# Sequence changes in a nanobody against ribosome hibernation promoting factor

Target, bacterial ribosome hibernation promoting factor: MKVELTSRHYEVPDRVKKYVNDEVSKLEKIHSKIVNCKVILDKSKEGEMAEINLHVSQKDFVISETSDDIIKSIDLAVAKMERQLKRFKGKRYSNARAINSRENL

Starting nanobody binder, numbered sequentially along the chain: ELQLVESGGGLVQAGGSLTVSCAASGREFELYVLGWSRQAPGKERELVAVIDKDDKTKYADTVKGRFTISRDNAKNTLYLQMNSLKPEDTAMYYCAARGAFRSSFNYWGQGTQVTVSG

Predicted structure:
Amino acid sequence: MKVELTSRHYEVPDRVKKYVNDEVSKLEKIHSKIVNCKVILDKSKEGEMAEINLHVSQKDFVISETSDDIIKSIDLAVAKMERQLKRFKGKRYSNARAINSRENL
Amino acid sequence: ELQLVESGGGLVQAGGSLTVSCAASGREFELYVLGWSRQAPGKERELVAVIDKDDKTKYADTVKGRFTISRDNAKNTLYLQMNSLKPEDTAMYYCAARGAFRSSFNYWGQGTQVTVSG
């Protein structure tokens, strides 16, 4: 999968670039036929936006999230993209608690 | 990709102390919520300690007061100091990471064995 990161009104720090690459690379574990992934980050007075455009075989998925924190927007966008990819594959993860350890602290 | 490798496990007598470490190769350790989970034979994995990006910590009741989680962002290393160890603490100990706004841990190490005898 080829990942392309662009930004508007925001000089993206290296730590955020690496965070984006780490989080979007997880999408390949869900679907092996991802051709490319474009990530757009924008910081404006209206909010901090993360958009993920995913090209999978013959279909495009677009998720855009805006919040008061760019890391939050990235996390939300990736989480929604994961759910769309899982539904596209036609699988329900009814046993997700067996994969997710007990995380109640 | 963020990769986690635990070390420092071993055999220790009851009442003793041990520190386990987790090295990260992803370099951007400071943006993650980090944790330690353990799994004893025949039991489900349980989260024992968590540290957030602001160094705020939480502990499972079974280890509170005995275990201390800490991190060194300059070294990309997470620590678990375990004191007053009990045979019940015998488990495989796993380092874990998640995004601050994610609901579950999605980066895991392979684990380090801690065995408490006596």

The structures and binding effects described here may be plausible, but all are computed rather than measured.

1. What does G99Y do in the binder's CDR3 loop? Result: It is predicted to destabilize the complex greatly. G99 lies just within reach of target Y19 and D75, and with tyrosine the binder cannot be placed reliably. There may be no room here for a ring.

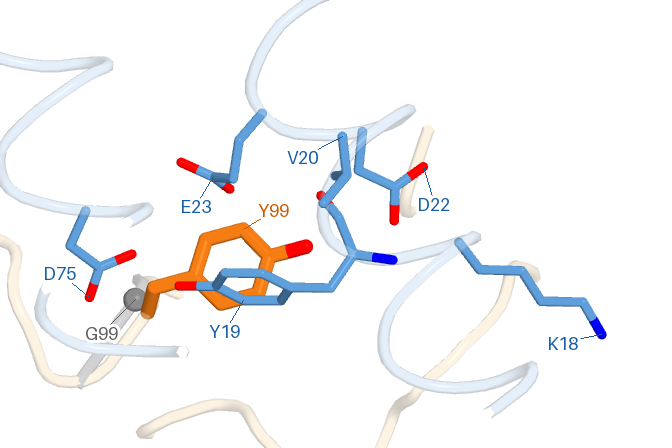
G99Y overlaid on the parent's pose near target Y19 and D75, with the old side chain gray, the new orange and target residues blue. Throughout, dashed lines are the polar contacts of just the one model drawn; the text goes by what most predictions agree on, which may be fewer bonds.

2. How does the neighboring change, A100P, fare? Result: Strong stabilization is predicted, and this variant becomes the parent sequence. Alanine only grazes target Y19 and D75, whereas proline rests against target I71. Its ring probably adds hydrophobic contact while stiffening the loop.

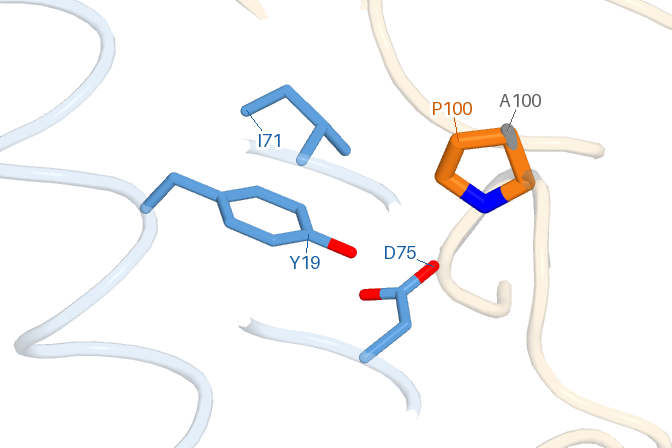
A100P beside target Y19, I71 and D75.

3. What happens with F105L, farther along CDR3? Result: The complex is predicted to be far less stable. F105 lies against target E103 and makes a backbone hydrogen bond to it; leucine leaves the binding geometry uncertain. Both are hydrophobic, so the ring's size or flatness may matter.

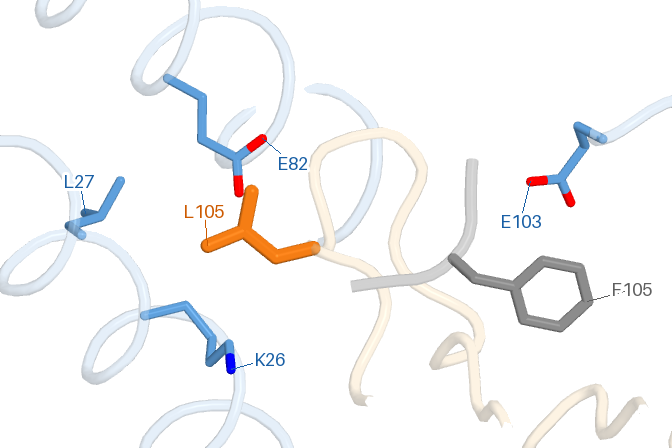
F105L overlaid on the parent's pose near target K26, E82 and E103.

4. What is the effect of P100G? Result: It is predicted to destabilize the complex severely. The ring that meets target I71 is gone, and no dependable arrangement emerges. Flexible glycine likely gives up both packing and loop restraint.

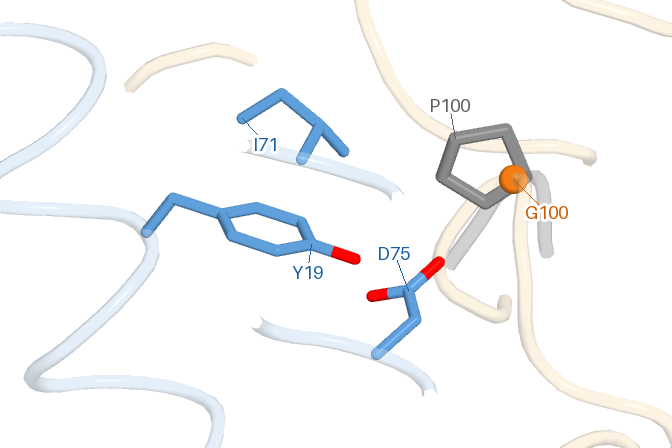
P100G overlaid on the parent's pose near target Y19, I71 and D75.

5. How does CDR3 respond to G99D+F101V+Y107F? Result: Marked destabilization is predicted, with no trustworthy placement. In the parent sequence, F101 contacts target D69, I71, K72 and D75, while Y107 hydrogen-bonds to target E23. Valine offers less surface, phenylalanine lacks the hydroxyl, and D99 could repel target D75. Any of these might be responsible.

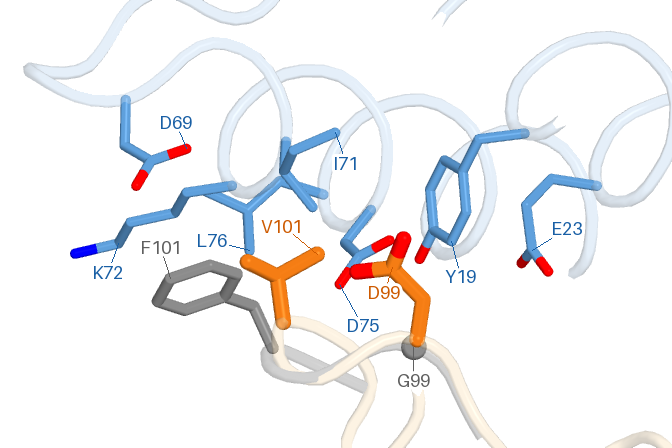
F101V and G99D overlaid on the parent's pose near target Y19, I71, K72 and D75.

6. What follows from S103N+N106G, also in CDR3? Result: The pair is predicted to stabilize the complex and joins the parent sequence. Binder position 103 shifts its faint contact from target E103 to N104. G106 only brushes target K26, losing a backbone hydrogen bond, and binder R102 now sits near that like-charged lysine. These contacts do not explain the gain.

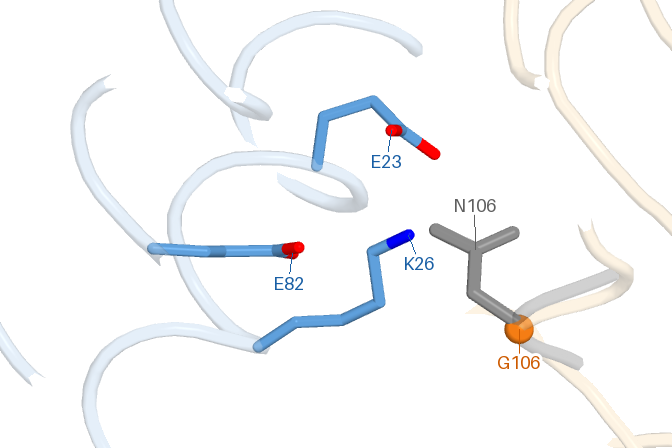
N106G beside target E23, K26 and E82.

7. What about S104Q+Y107P? Result: This variant is predicted to destabilize the complex greatly, leaving its geometry unresolved. Binder S104 has no lasting target contact, but Y107 lies across target helix residues D22, E23 and K26, hydrogen-bonding to E23 and the D22 backbone. Losing that tyrosine is the likelier cause, though it is not isolated.

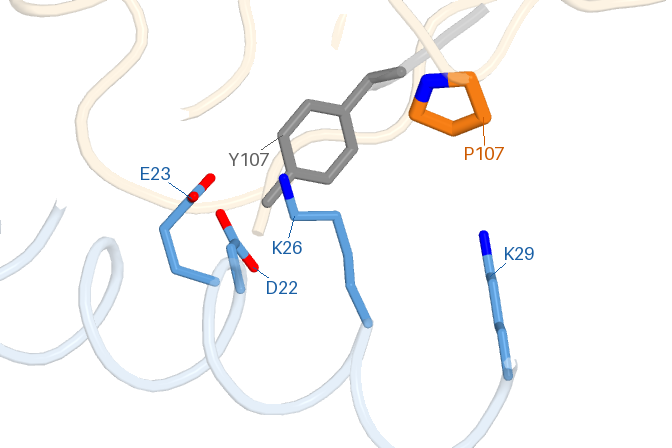
Y107P overlaid on the parent's pose near target D22, E23 and K26.

8. How does E28L+G99R+N103P, spanning CDR1 and CDR3, compare? Result: A far less stable complex is predicted, without a reliable orientation. The original residues make only light contacts: E28 with target R15, G99 with target Y19 and D75, and N103 with target N104. Crowding by arginine would fit the G99Y result, although the other changes may contribute.

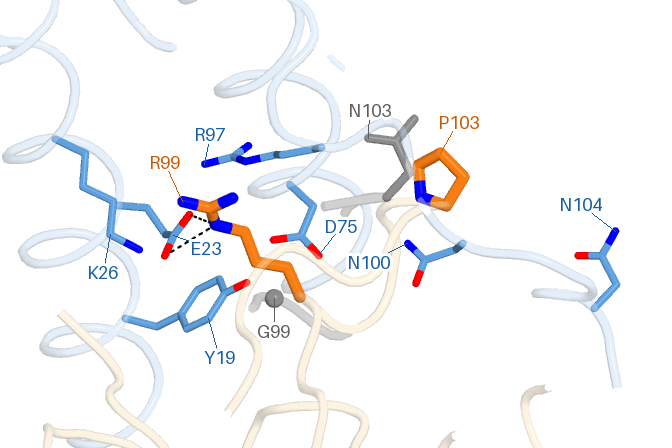
G99R and N103P with target Y19, E23, D75 and N104.

9. What comes of E30D+N103H? Result: Predicted stability is about the same, so the parent sequence stays. In CDR1, the shorter D30 keeps the salt bridge to target R15, suggesting that charge matters more than reach. H103 trades a glancing contact with target N104 for one with E103.

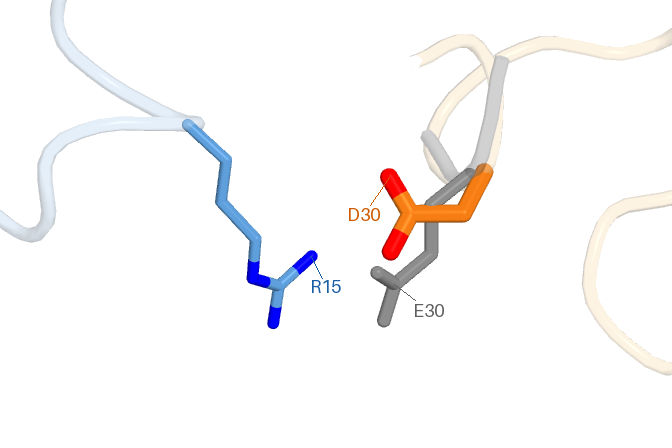
E30D beside target R15.

10. Where does R27G+N103G+Y107M lead? Result: It is predicted to destabilize the complex substantially. CDR1 loses the salt bridge from R27 to target D22, G103 has no steady partner, and M107 merely skims target E23 and K26 without tyrosine's hydrogen bonds. Binder E28 replaces L31 against target R15, and binder E1 and Y32 gain hydrogen bonds, apparently too little to compensate.

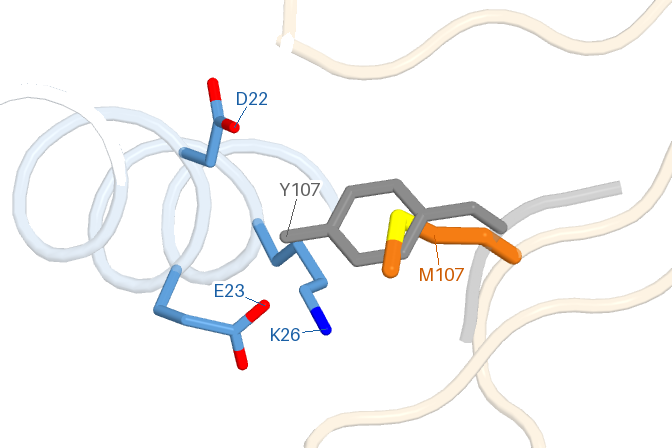
Y107M beside target D22, E23 and K26.

11. What do the aromatic changes E30W+G99F+P100Y bring? Result: Heavy destabilization is predicted, and the binder's position becomes uncertain. Tryptophan cannot reproduce the salt bridge from E30 to target R15, and tyrosine replaces a proline nestled against target Y19 and I71. Binder position 99 again receives a bulky ring, so several causes are plausible.

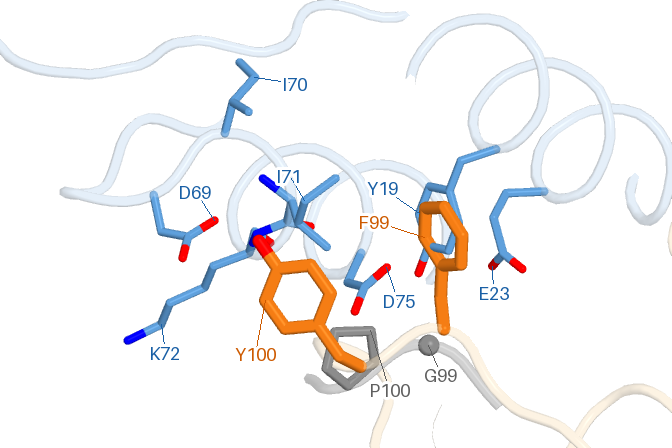
P100Y and G99F overlaid on the parent's pose near target Y19, I71 and D75.

12. How does K58F+S104D perform? Result: Predicted stability is essentially unchanged, and neither change is kept. K58 in CDR2 touches target L105 and hydrogen-bonds to its backbone; phenylalanine does neither. Packing of binder L47 with target E103 and binder V50 with target L105 also disappears, so this patch may contribute little. Binder position 104 remains without a steady contact.

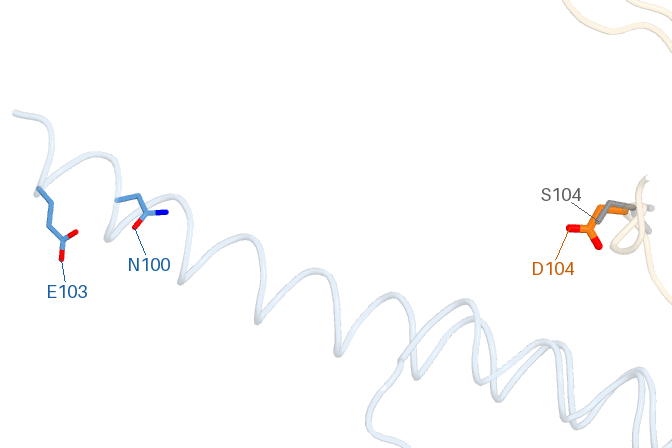
S104D with target N100 and E103.

13. What does F105L do in the current parent sequence? Result: Again it is predicted to destabilize the complex greatly, with no dependable placement. F105 now makes only marginal contact with target E103, which hardly explains so large an effect. The ring may instead support the shape of CDR3.

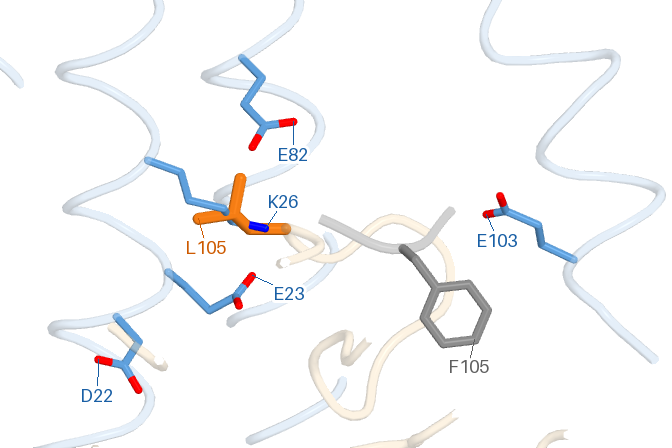
F105L overlaid on the parent's pose near target E23, K26 and E103.

14. What is the outcome of F101K+G106Q? Result: Predicted stability falls sharply, and the binding mode is unclear. F101 covers target D69, I71, K72 and D75, with a backbone hydrogen bond to D75, while G106 scarcely reaches target K26. Despite the nearby acids, lysine may be a poor substitute for a broad ring, though glutamine could share the blame.

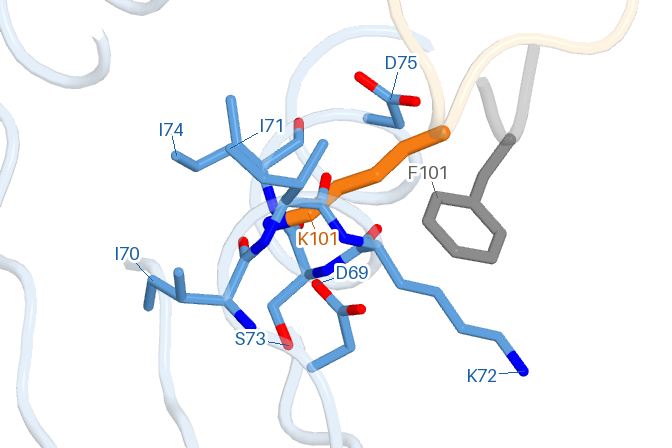
F101K overlaid on the parent's pose near target D69, I71, K72 and D75.

15. What happens with K58Y alone? Result: It is predicted to leave stability about level, and the parent sequence stands. Like phenylalanine, tyrosine loses contact with target L105, and the same packing by binder L47 and V50 lapses. This supports the inference that these loop contacts are dispensable.

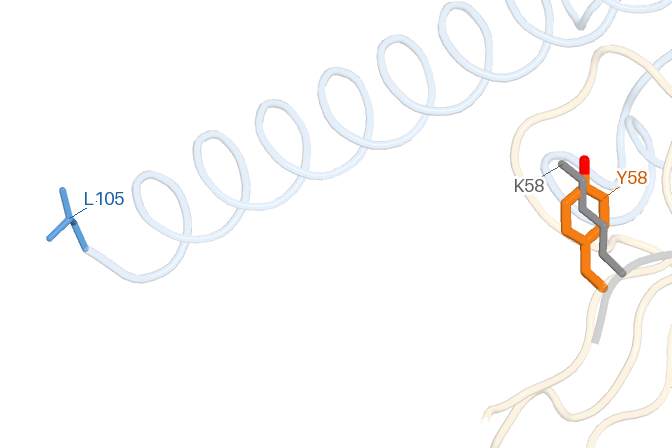
K58Y with target L105.

16. How does Y32E+F101N+F105R fare? Result: The complex is predicted to be greatly destabilized, with no credible arrangement. Y32 in CDR1 leans on target Y19 and hydrogen-bonds to target D22, which glutamate might repel. The binder also loses the F101 ring against the target's I71 patch and the F105 ring near target E103. The individual effects cannot be separated.

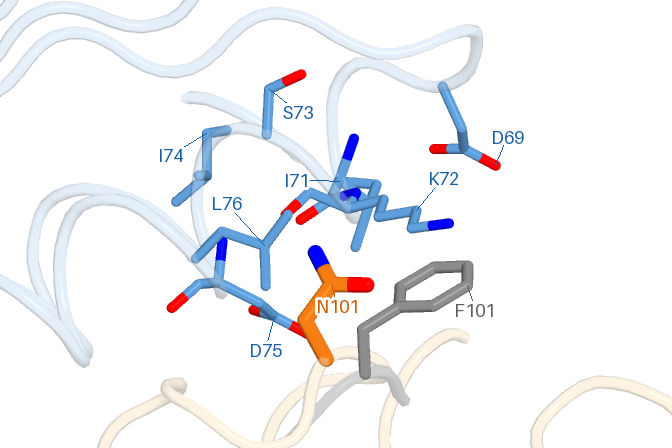
F101N overlaid on the parent's pose near target D69, I71, K72 and D75.

17. What does Y32N+F101W+G106N do? Result: It is predicted to stabilize the complex and becomes the parent sequence. W101 loses contact with target D69 but retains I71, K72 and D75, including the backbone hydrogen bond. The restored N106 hydrogen-bonds to target E23 and K26. N32 gives up the bond to target D22 and only grazes Y19, which binder R27 now contacts. Binder R102 is no longer close to target K26, while binder E1 loses its salt bridge to target K29 and Y107 its bond to the target's D22 backbone. Aromatic packing and the N106 bonds may outweigh the losses, but no single change can be credited.

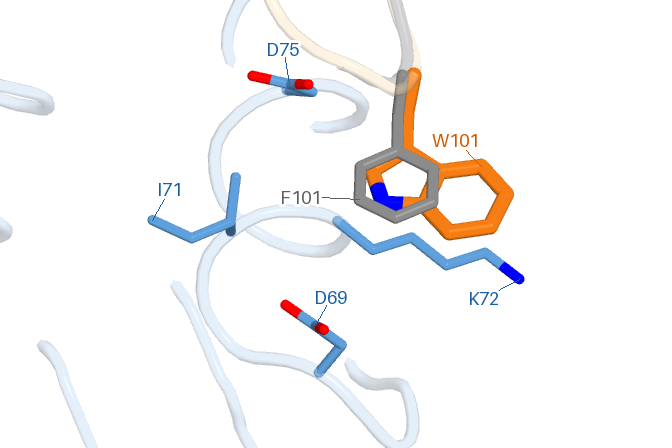
F101W beside target D69, I71, K72 and D75.

The best design overall is variant 17, which carries Y32N+A100P+F101W+S103N, with position 106 back to its original asparagine. Its interface is modelled with confidence, and its complex is predicted to be far more stable than the starting one.

Final sequence: ELQLVESGGGLVQAGGSLTVSCAASGREFELNVLGWSRQAPGKERELVAVIDKDDKTKYADTVKGRFTISRDNAKNTLYLQMNSLKPEDTAMYYCAARGPWRNSFNYWGQGTQVTVSG

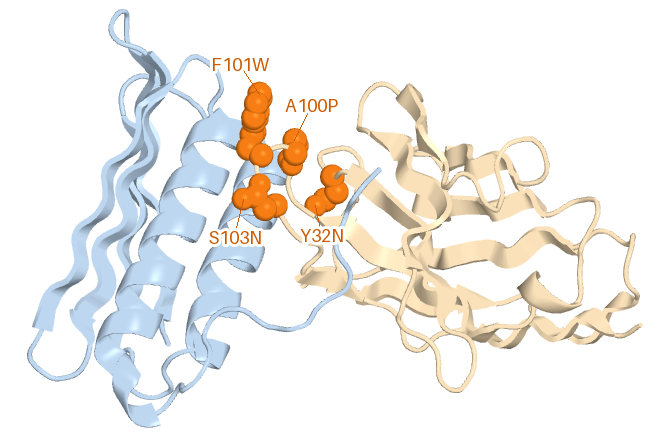
The final complex, with the target pale blue, the binder pale orange and side chains that differ from the start as orange spheres.

For this target, the predictions favor a CDR3 fitted closely against the helices. They favor glycine at binder position 99, proline at 100 against target I71, and a large aromatic at 101 over target I71, K72 and D75. Phenylalanine is preferred to leucine at 105, and tyrosine at 107 supplies both packing and a hydrogen bond to target E23. The evidence for 99, 100 and 105 comes from single changes; that for 101 and 107 comes only from combinations.

Around this core, the favored design pairs opposite charges: binder R27 with target D22, an acid at binder 30 with target R15, and binder R102, never varied, with target E23 and E82. Binder positions 58, 103 and 104 appear more tolerant, and both asparagine and glycine at 106 occur in improved variants. The predictions argue against adding bulk at 99, replacing the proline at 100, or removing the aromatic rings at 101, 105 and 107.